User: The target is a bacterial DUF3501 domain-containing protein.

Target sequence: MQRILRQDIRNLYEYEQLRKQFVAHIIELKKRRRIAVGPQVSFVFENRDTVQFQIQEMLRAERIVDEDKIQDEMDVYNSLIPPADALSATMFIEIVELRKIKQEIERFVGLERENRVRLELGDFQIPAIFESGHSTEFRISAVQYLTFPFSPEQKNVFCQRREPIRLRIHHPNYQHAAVLPPEMLAELSADLEGPLAPLIGGLR

Starting nanobody, numbered sequentially like the target: QVQLVESGGGLVQAGGSLRLSCAASGFLLSSAYTAWYRQAPGKEREWVAAIEPIGDRIKYADSVKGRFTISRDNAKNTVYLQMNSLKPEDTAVYYCYVFNDEDYWGQGTQVTVSA

Backbone model:
Amino acid sequence: MQRILRQDIRNLYEYEQLRKQFVAHIIELKKRRRIAVGPQVSFVFENRDTVQFQIQEMLRAERIVDEDKIQDEMDVYNSLIPPADALSATMFIEIVELRKIKQEIERFVGLERENRVRLELGDFQIPAIFESGHSTEFRISAVQYLTFPFSPEQKNVFCQRREPIRLRIHHPNYQHAAVLPPEMLAELSADLEGPLAPLIGGLR
Amino acid sequence: QVQLVESGGGLVQAGGSLRLSCAASGFLLSSAYTAWYRQAPGKEREWVAAIEPIGDRIKYADSVKGRFTISRDNAKNTVYLQMNSLKPEDTAVYYCYVFNDEDYWGQGTQVTVSA
């Protein structure tokens, strides 16, 4: 998926005029890109629009107008753009009882270990790759950034949409799965296929 | 029903220190952009410091770098602003701000720095 370019970024004045409409668009888009897996974890699958929204909101919040600082924000958030032949998601650990935050979060330590968070496509399993720096052996952040890399065969199975596709968490303290709904499968298949499928060196 | 409650404001002499707190209920601060803003009388609201969720990046306005420190205690779901070497120009109402697809503002806490 193509990264956000400087020309895509609206200045603070233009963005303020468009913000209400863009927020409404993102809310509707996330209805097809957000999924709960059990009572305490949800995922939002990222695309260009969700990433541009994050960039524009950070620039707005901090009133950033300096071109070097704008580029810095873009570089940070462009890491959330799905790589070629991959899906990207932000995972949230959602704690209902705030007085127990430390205890409840600690139940998820080790969630980033291989194959504890995965997509299941028939007989295939696609483990999530966690972005480093958000967990230690003894701690986990409530926000994690994931990549699901596909082989060509796995991409074909996913995009054919002939079998249920599940997002699974298999952790000693938290074992849940969710079937990806049809609207989400359509969105994510388009992310993987794109108008110019990423067959050549990440140029698309 | 997200709520943000600021505390720790007050009157202090120039060169003194204060620590502001913002306790959140209704969601986790660690999953959101968290920031402090301030507004002096007759002026526009000004961004002061923030913790971004991606990379836990910490950023400061130039006017407060080296004097103010933002931090977050995830177990208490609370963000802090430690303000050292206070100046009369730091006098303002200080607001806690959280962004997680929507804007959330605290009620504000007054900081007054006397010469």

Expert: All structures and binding outcomes here are computed predictions, not measurements.

User: What happens when the binder changes F to I at position 27 and P to S at position 53?

Expert: Predicted binding is reduced, so the starting design remains the parent. Position 27 makes no lasting target contact either way. P53 only grazes target Y145, whereas S53 forms a backbone hydrogen bond to it. These contacts do not explain the decline.

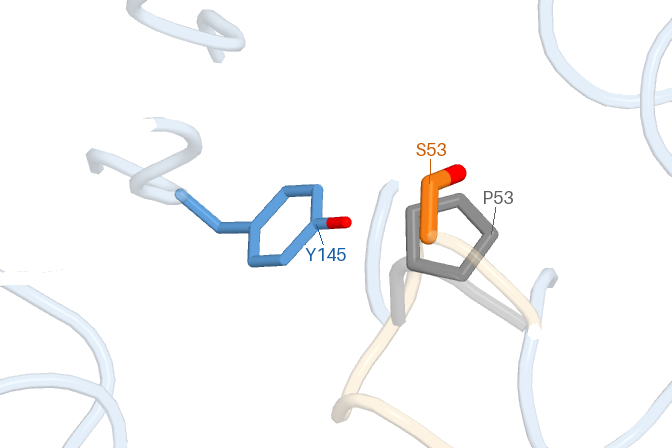
P to S at position 53, with the old side chain gray, the new one orange and target Y145 blue. Only one of the repeated predictions is pictured each time, with dashes for its possible hydrogen bonds; some don't hold up in repeat predictions, and the text doesn't count them.

User: What about Y to R at position 33, I to Q at position 54 and Y to W at position 97?

Expert: This design comes out far behind in the prediction. In the parent, Y33 lies against target M58, A61 and E62, hydrogen bonding to E62. I54 sits among target V76, Y77, L80 and Y145, and Y97 brushes target R60. The variant cannot be placed reliably, but polar replacements may suit the hydrophobic surfaces poorly.

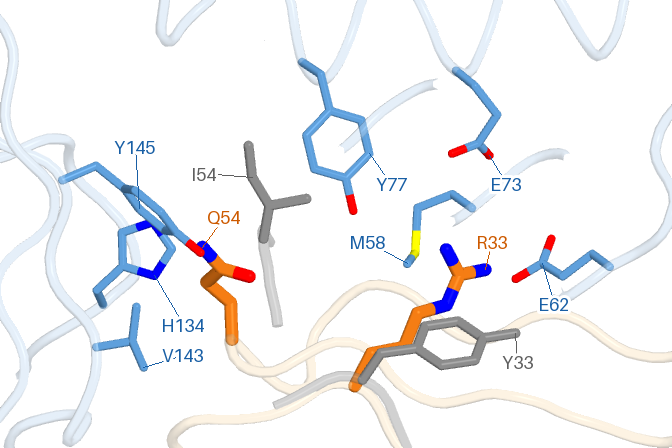
I to Q at position 54 and Y to R at position 33, overlaid on the parent's pose near target M58, E62, Y77 and Y145.

User: And S to A at position 30 with K to S at position 59?

Expert: The pair is predicted to be very damaging. Position 30 loses its faint contact with target A142 and V143, and K59's salt bridges to target E62 and E73 disappear. The binder adopts a different pose, with S59 against target P182, suggesting that the lysine helps set its orientation.

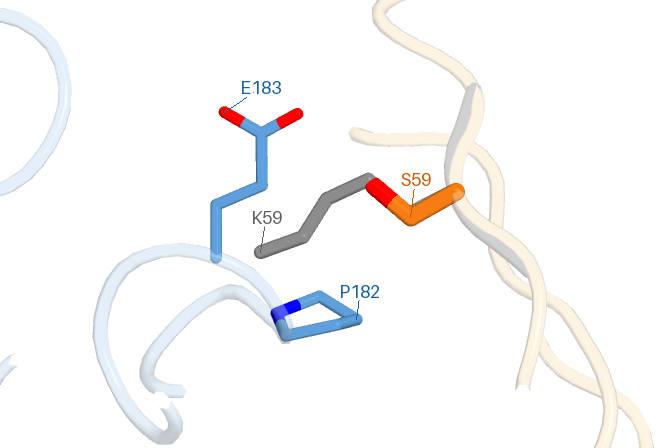
K to S at position 59 near target P182 and E183, with the parent overlaid on the new pose.

User: How do S to T at position 31 and I to A at position 54 fare?

Expert: The design is predicted to bind more weakly. T31 keeps target F92 and adds V143, but A54 retains only target Y145 from isoleucine's hydrophobic patch. Binder L28 and N77 also leave target I101. The lost packing may outweigh gains such as a salt bridge from binder D103 to target R60.

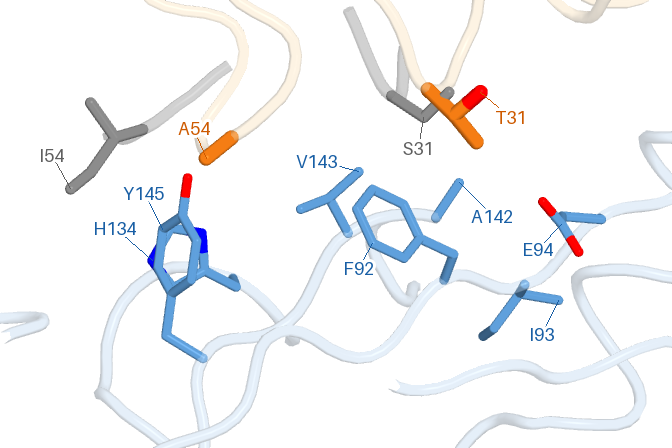
I to A at position 54 and S to T at position 31, near target F92, V143 and Y145.

User: What about L to P at position 28 and I to L at position 54?

Expert: Predicted binding is greatly reduced. L28 rests on target I95 and I101, while proline has no stable contact, and binder N77 loses I101 too. L54 keeps target V76, Y77 and Y145 but not L80. Losing the hydrophobic contacts in CDR1 is a plausible cause, though neither mutation is isolated here.

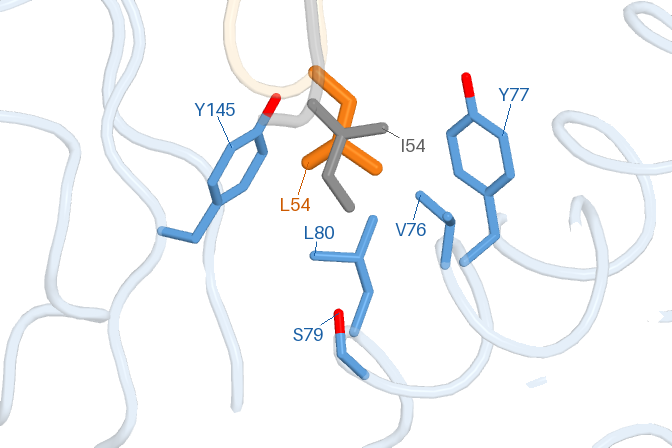
I to L at position 54 among target V76, Y77, L80 and Y145.

User: And S to L at position 31, G to F at position 55 and D to Y at position 101?

Expert: Predicted binding is improved, and this design becomes the parent. L31 extends serine's contact with target F92 to E94 and A142. Where glycine only skims target H134, F55 covers V76, L80, E131 and H134. In CDR3, Y101 trades salt bridges with target K30 and R34 for a hydrogen bond to K30 and packing against K30 and F53. The larger side chains probably bury more surface, but their individual shares are unknown.

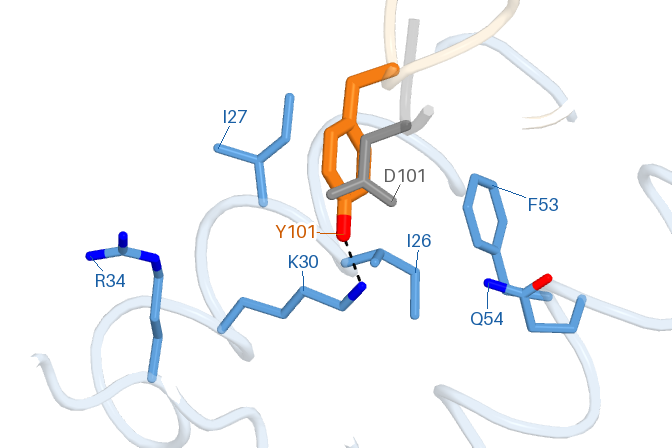
D to Y at position 101 beside target K30, R34 and F53.

User: What follows from R to D at position 57 and D to K at position 103?

Expert: These mutations are predicted to be severely damaging. The parent's R57 pairs with target E73 and leans on V76, while its D103 pairs with target R19. No dependable pose emerges, but both reversals would be expected to turn attraction into repulsion.

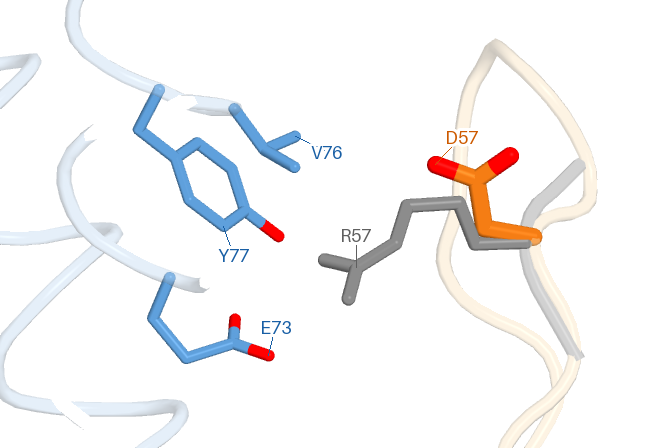
R to D at position 57, overlaid on the parent's pose near target E73, V76 and Y77.

User: How about L to R at position 31 with E to D at position 52?

Expert: It comes out behind in the prediction. R31 keeps target F92 and gains a salt bridge to E94, but approaches the target's positive R34, which may offset that gain. D52 preserves glutamate's contact with target M58 and hydrogen bond to Y77, while binder P53 loses target V143.

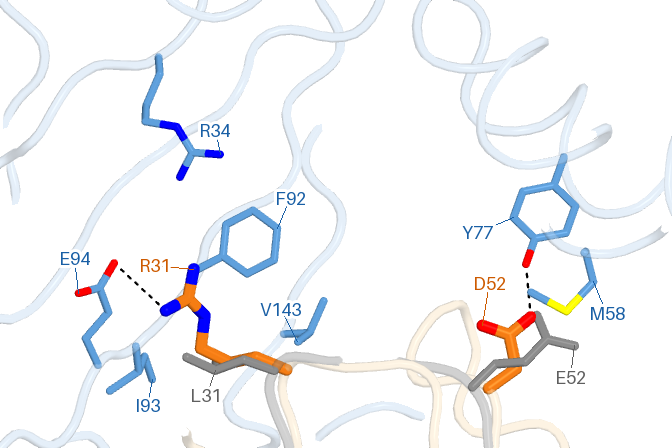
L to R at position 31 and E to D at position 52, near target R34, Y77, F92 and E94.

User: And Y to R at position 33, F to V at position 55 and D to G at position 56?

Expert: The design is predicted to bind much more weakly. It removes the Y33 ring from target M58, A61 and E62, and the F55 ring from target V76 and L80. D56 has only a marginal contact with target S141 to lose. The new pose is uncertain, so lost aromatic packing is only a possible explanation.

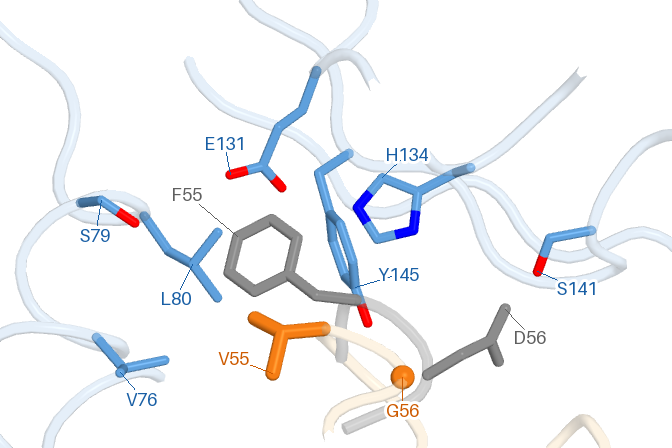
F to V at position 55 and D to G at position 56, near target V76, L80, H134 and S141.

User: What do Y to K at position 33 and F to W at position 55 do?

Expert: Predicted binding is sharply reduced. K33 keeps target M58 but loses tyrosine's contacts with A61 and E62, forming no salt bridge in return. W55 still covers target V76, L80 and H134 and adds hydrogen bonds to E131 and Y145, although binder I54 loses target L80. Either the missing tyrosine or crowding by tryptophan could be responsible.

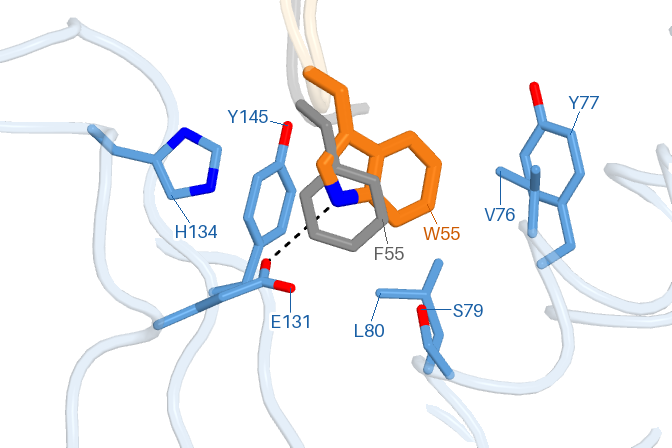
F to W at position 55 among target V76, L80, E131, H134 and Y145.

User: What about L to V at position 31, E to A at position 52 and D to K at position 103?

Expert: The prediction puts this design far behind. V31 loses target F92 and E94, and A52 cannot make glutamate's hydrogen bond to target Y77. K103 replaces a salt bridge to target R19 with positive charge near R19 and R60. Binder F99 and Y101 also leave target F53, perhaps because repulsion displaces CDR3.

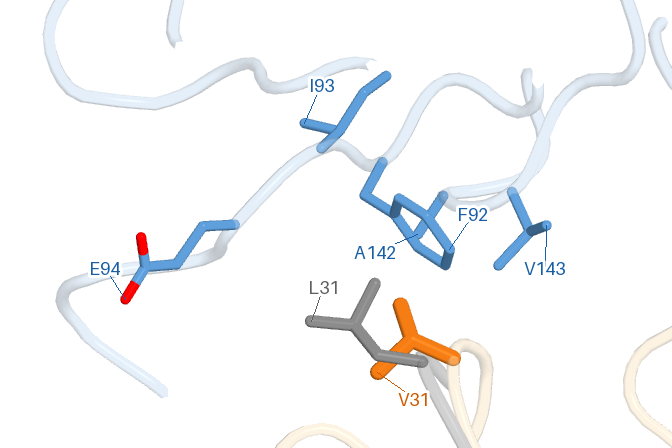
L to V at position 31 near target F92, E94, A142 and V143.

User: And G to R at position 26 with F to W at position 99?

Expert: Predicted binding is essentially unchanged, and the parent stays. Position 26 only brushes target L98 either way. W99 keeps target F53 and E57, adds Q54 and M58, and hydrogen bonds to E57. Meanwhile binder E52 loses target M58 and binder F55 loses target E131, so gains and losses may cancel.

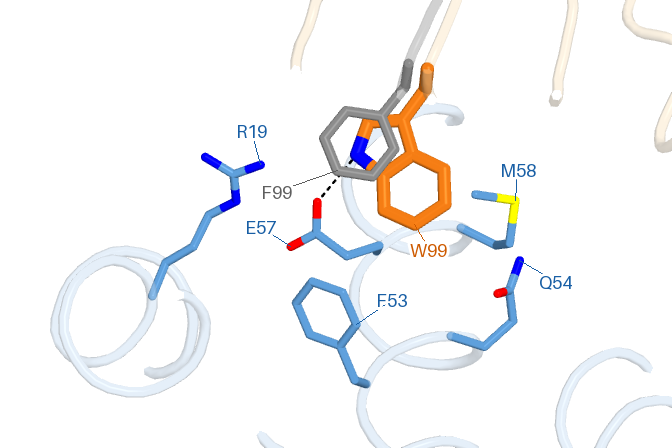
F to W at position 99 beside target F53, Q54, E57 and M58.

User: How do L to E at position 28 and K to D at position 59 fare?

Expert: Together they are predicted to be highly damaging. The variant has no trustworthy pose. In the parent's arrangement, E28 would put charge where leucine meets the nonpolar target I95 and I101, and D59 would face target E62 and E73, the acids that lysine pairs with.

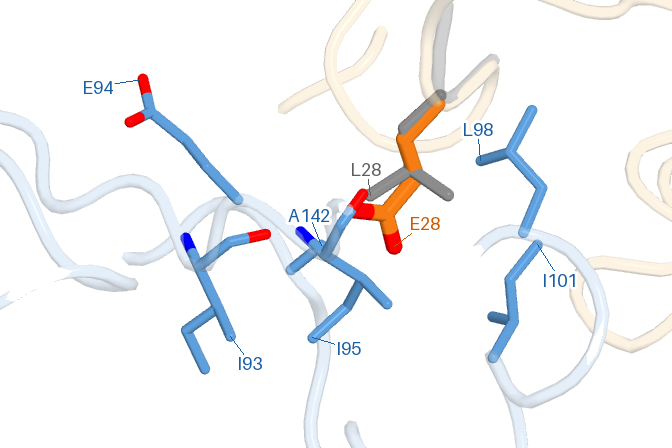
L to E at position 28, overlaid on the parent's pose near target I95, L98 and I101.

User: What about S to R at position 30, P to Y at position 53 and K to Y at position 59?

Expert: Much weaker binding is predicted. In the parent, S30 skims target A142 and V143, P53 rests on V143, and K59 bridges target E62 and E73. The variant's placement is unresolved, but Y59 cannot form those salt bridges, and the bulkier R30 and Y53 may not fit.

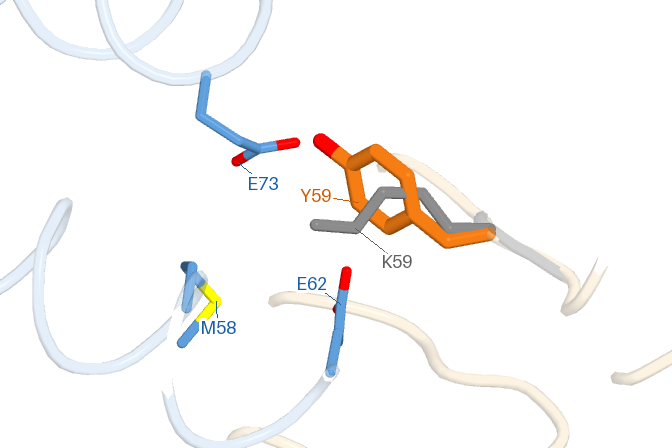
K to Y at position 59, overlaid on the parent's pose near target M58, E62 and E73.

User: And E to I at position 52 with F to T at position 55?

Expert: This design falls far behind in the prediction. Isoleucine cannot supply E52's hydrogen bond to target Y77, and threonine offers target V76 and L80 much less nonpolar surface than F55. Without a reliable pose, both explanations are tentative.

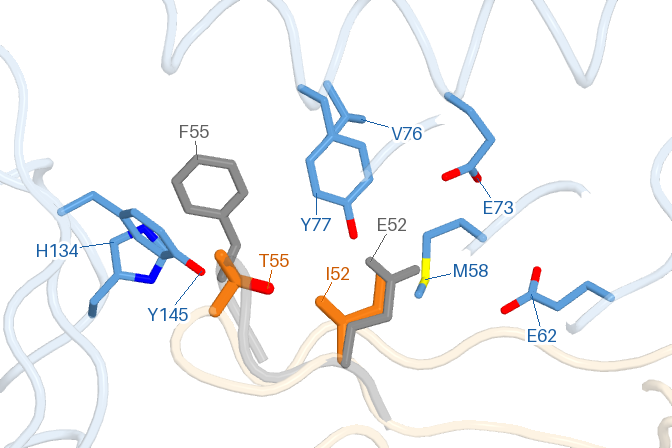
E to I at position 52 and F to T at position 55, overlaid on the parent's pose near target M58, V76, Y77 and H134.

User: What does I to L at position 54 do alone?

Expert: It is predicted to be advantageous and is carried into the new parent. Isoleucine contacts target L80 and Y145, while leucine meets Y77, L80 and V143, suggesting that its branching fits better here. Binder R57 gains a hydrogen bond to target Y77, and binder E52 no longer sits close to target E62 and E73. The earlier decline with this mutation may therefore reflect the accompanying P28, although the parent also differs.

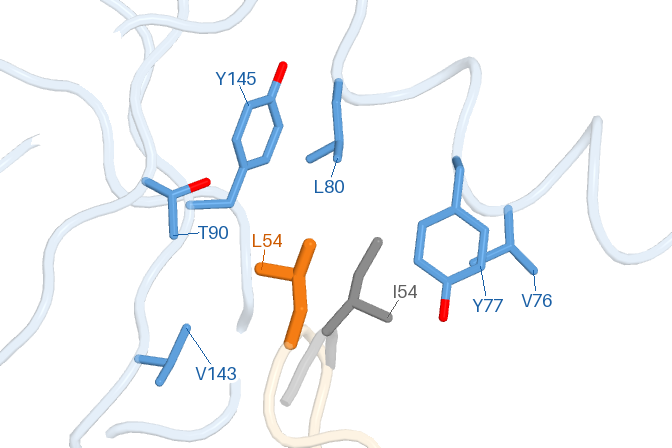
I to L at position 54 among target Y77, L80, V143 and Y145.

User: How about A to Y at position 32 and F to L at position 99?

Expert: The design is predicted to bind more tightly, and both mutations are kept. Position 32 has no persistent target contact before or after. L99 gives up phenylalanine's packing on target F53 and E57 and only grazes the surface. Binder Y101 gains target V23 and a backbone hydrogen bond to R19, while binder D103 loses its salt bridge to R19. CDR3 may settle differently, but the contacts do not clearly explain the gain.

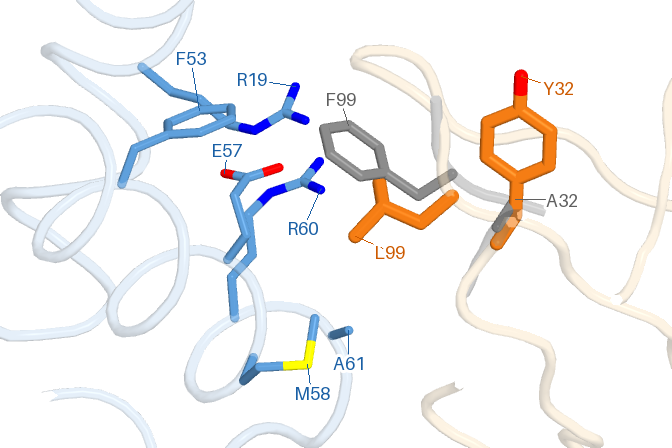
F to L at position 99 and A to Y at position 32, with target R19, F53, E57, M58 and R60.

User: Which design is best overall?

Expert: That one, which comes out far ahead of the start in the prediction and has a confidently modelled interface. Its new residues are L31, Y32, L54, F55, L99 and Y101.

Final sequence: QVQLVESGGGLVQAGGSLRLSCAASGFLLSLYYTAWYRQAPGKEREWVAAIEPLFDRIKYADSVKGRFTISRDNAKNTVYLQMNSLKPEDTAVYYCYVLNYEDYWGQGTQVTVSA

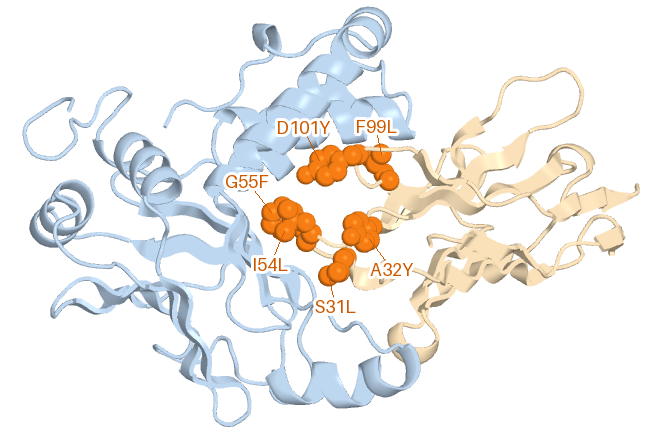
The final complex, with the target pale blue, the binder pale orange and side chains that differ from the start as orange spheres.

User: What does this target want from a binder?

Expert: The predictions favor hydrophobic packing bordered by matched charges. In CDR2, they favor leucine at 54 and phenylalanine at 55 against the target patch around V76, Y77, L80 and Y145. In CDR1, leucines at 28 and 31 meet target I101 and F92, respectively. Tyrosines combine packing with hydrogen bonding, at 33 against target M58, A61 and E62, and at 101 against target V23, I27, K30 and F53.

They also favor positive side chains at 57 and 59 facing the target's acidic E62 and E73 patch, glutamate at 52 to hydrogen bond with target Y77, and aspartate at 103 near target R19 and R60. Position 99 appears more permissive.

They disfavor reversing those charges, putting a basic residue at 33, placing proline or an acid at 28, and shrinking 54 or 55. Only leucine at 54 is examined alone, so the other preferences are inferred from combined mutations.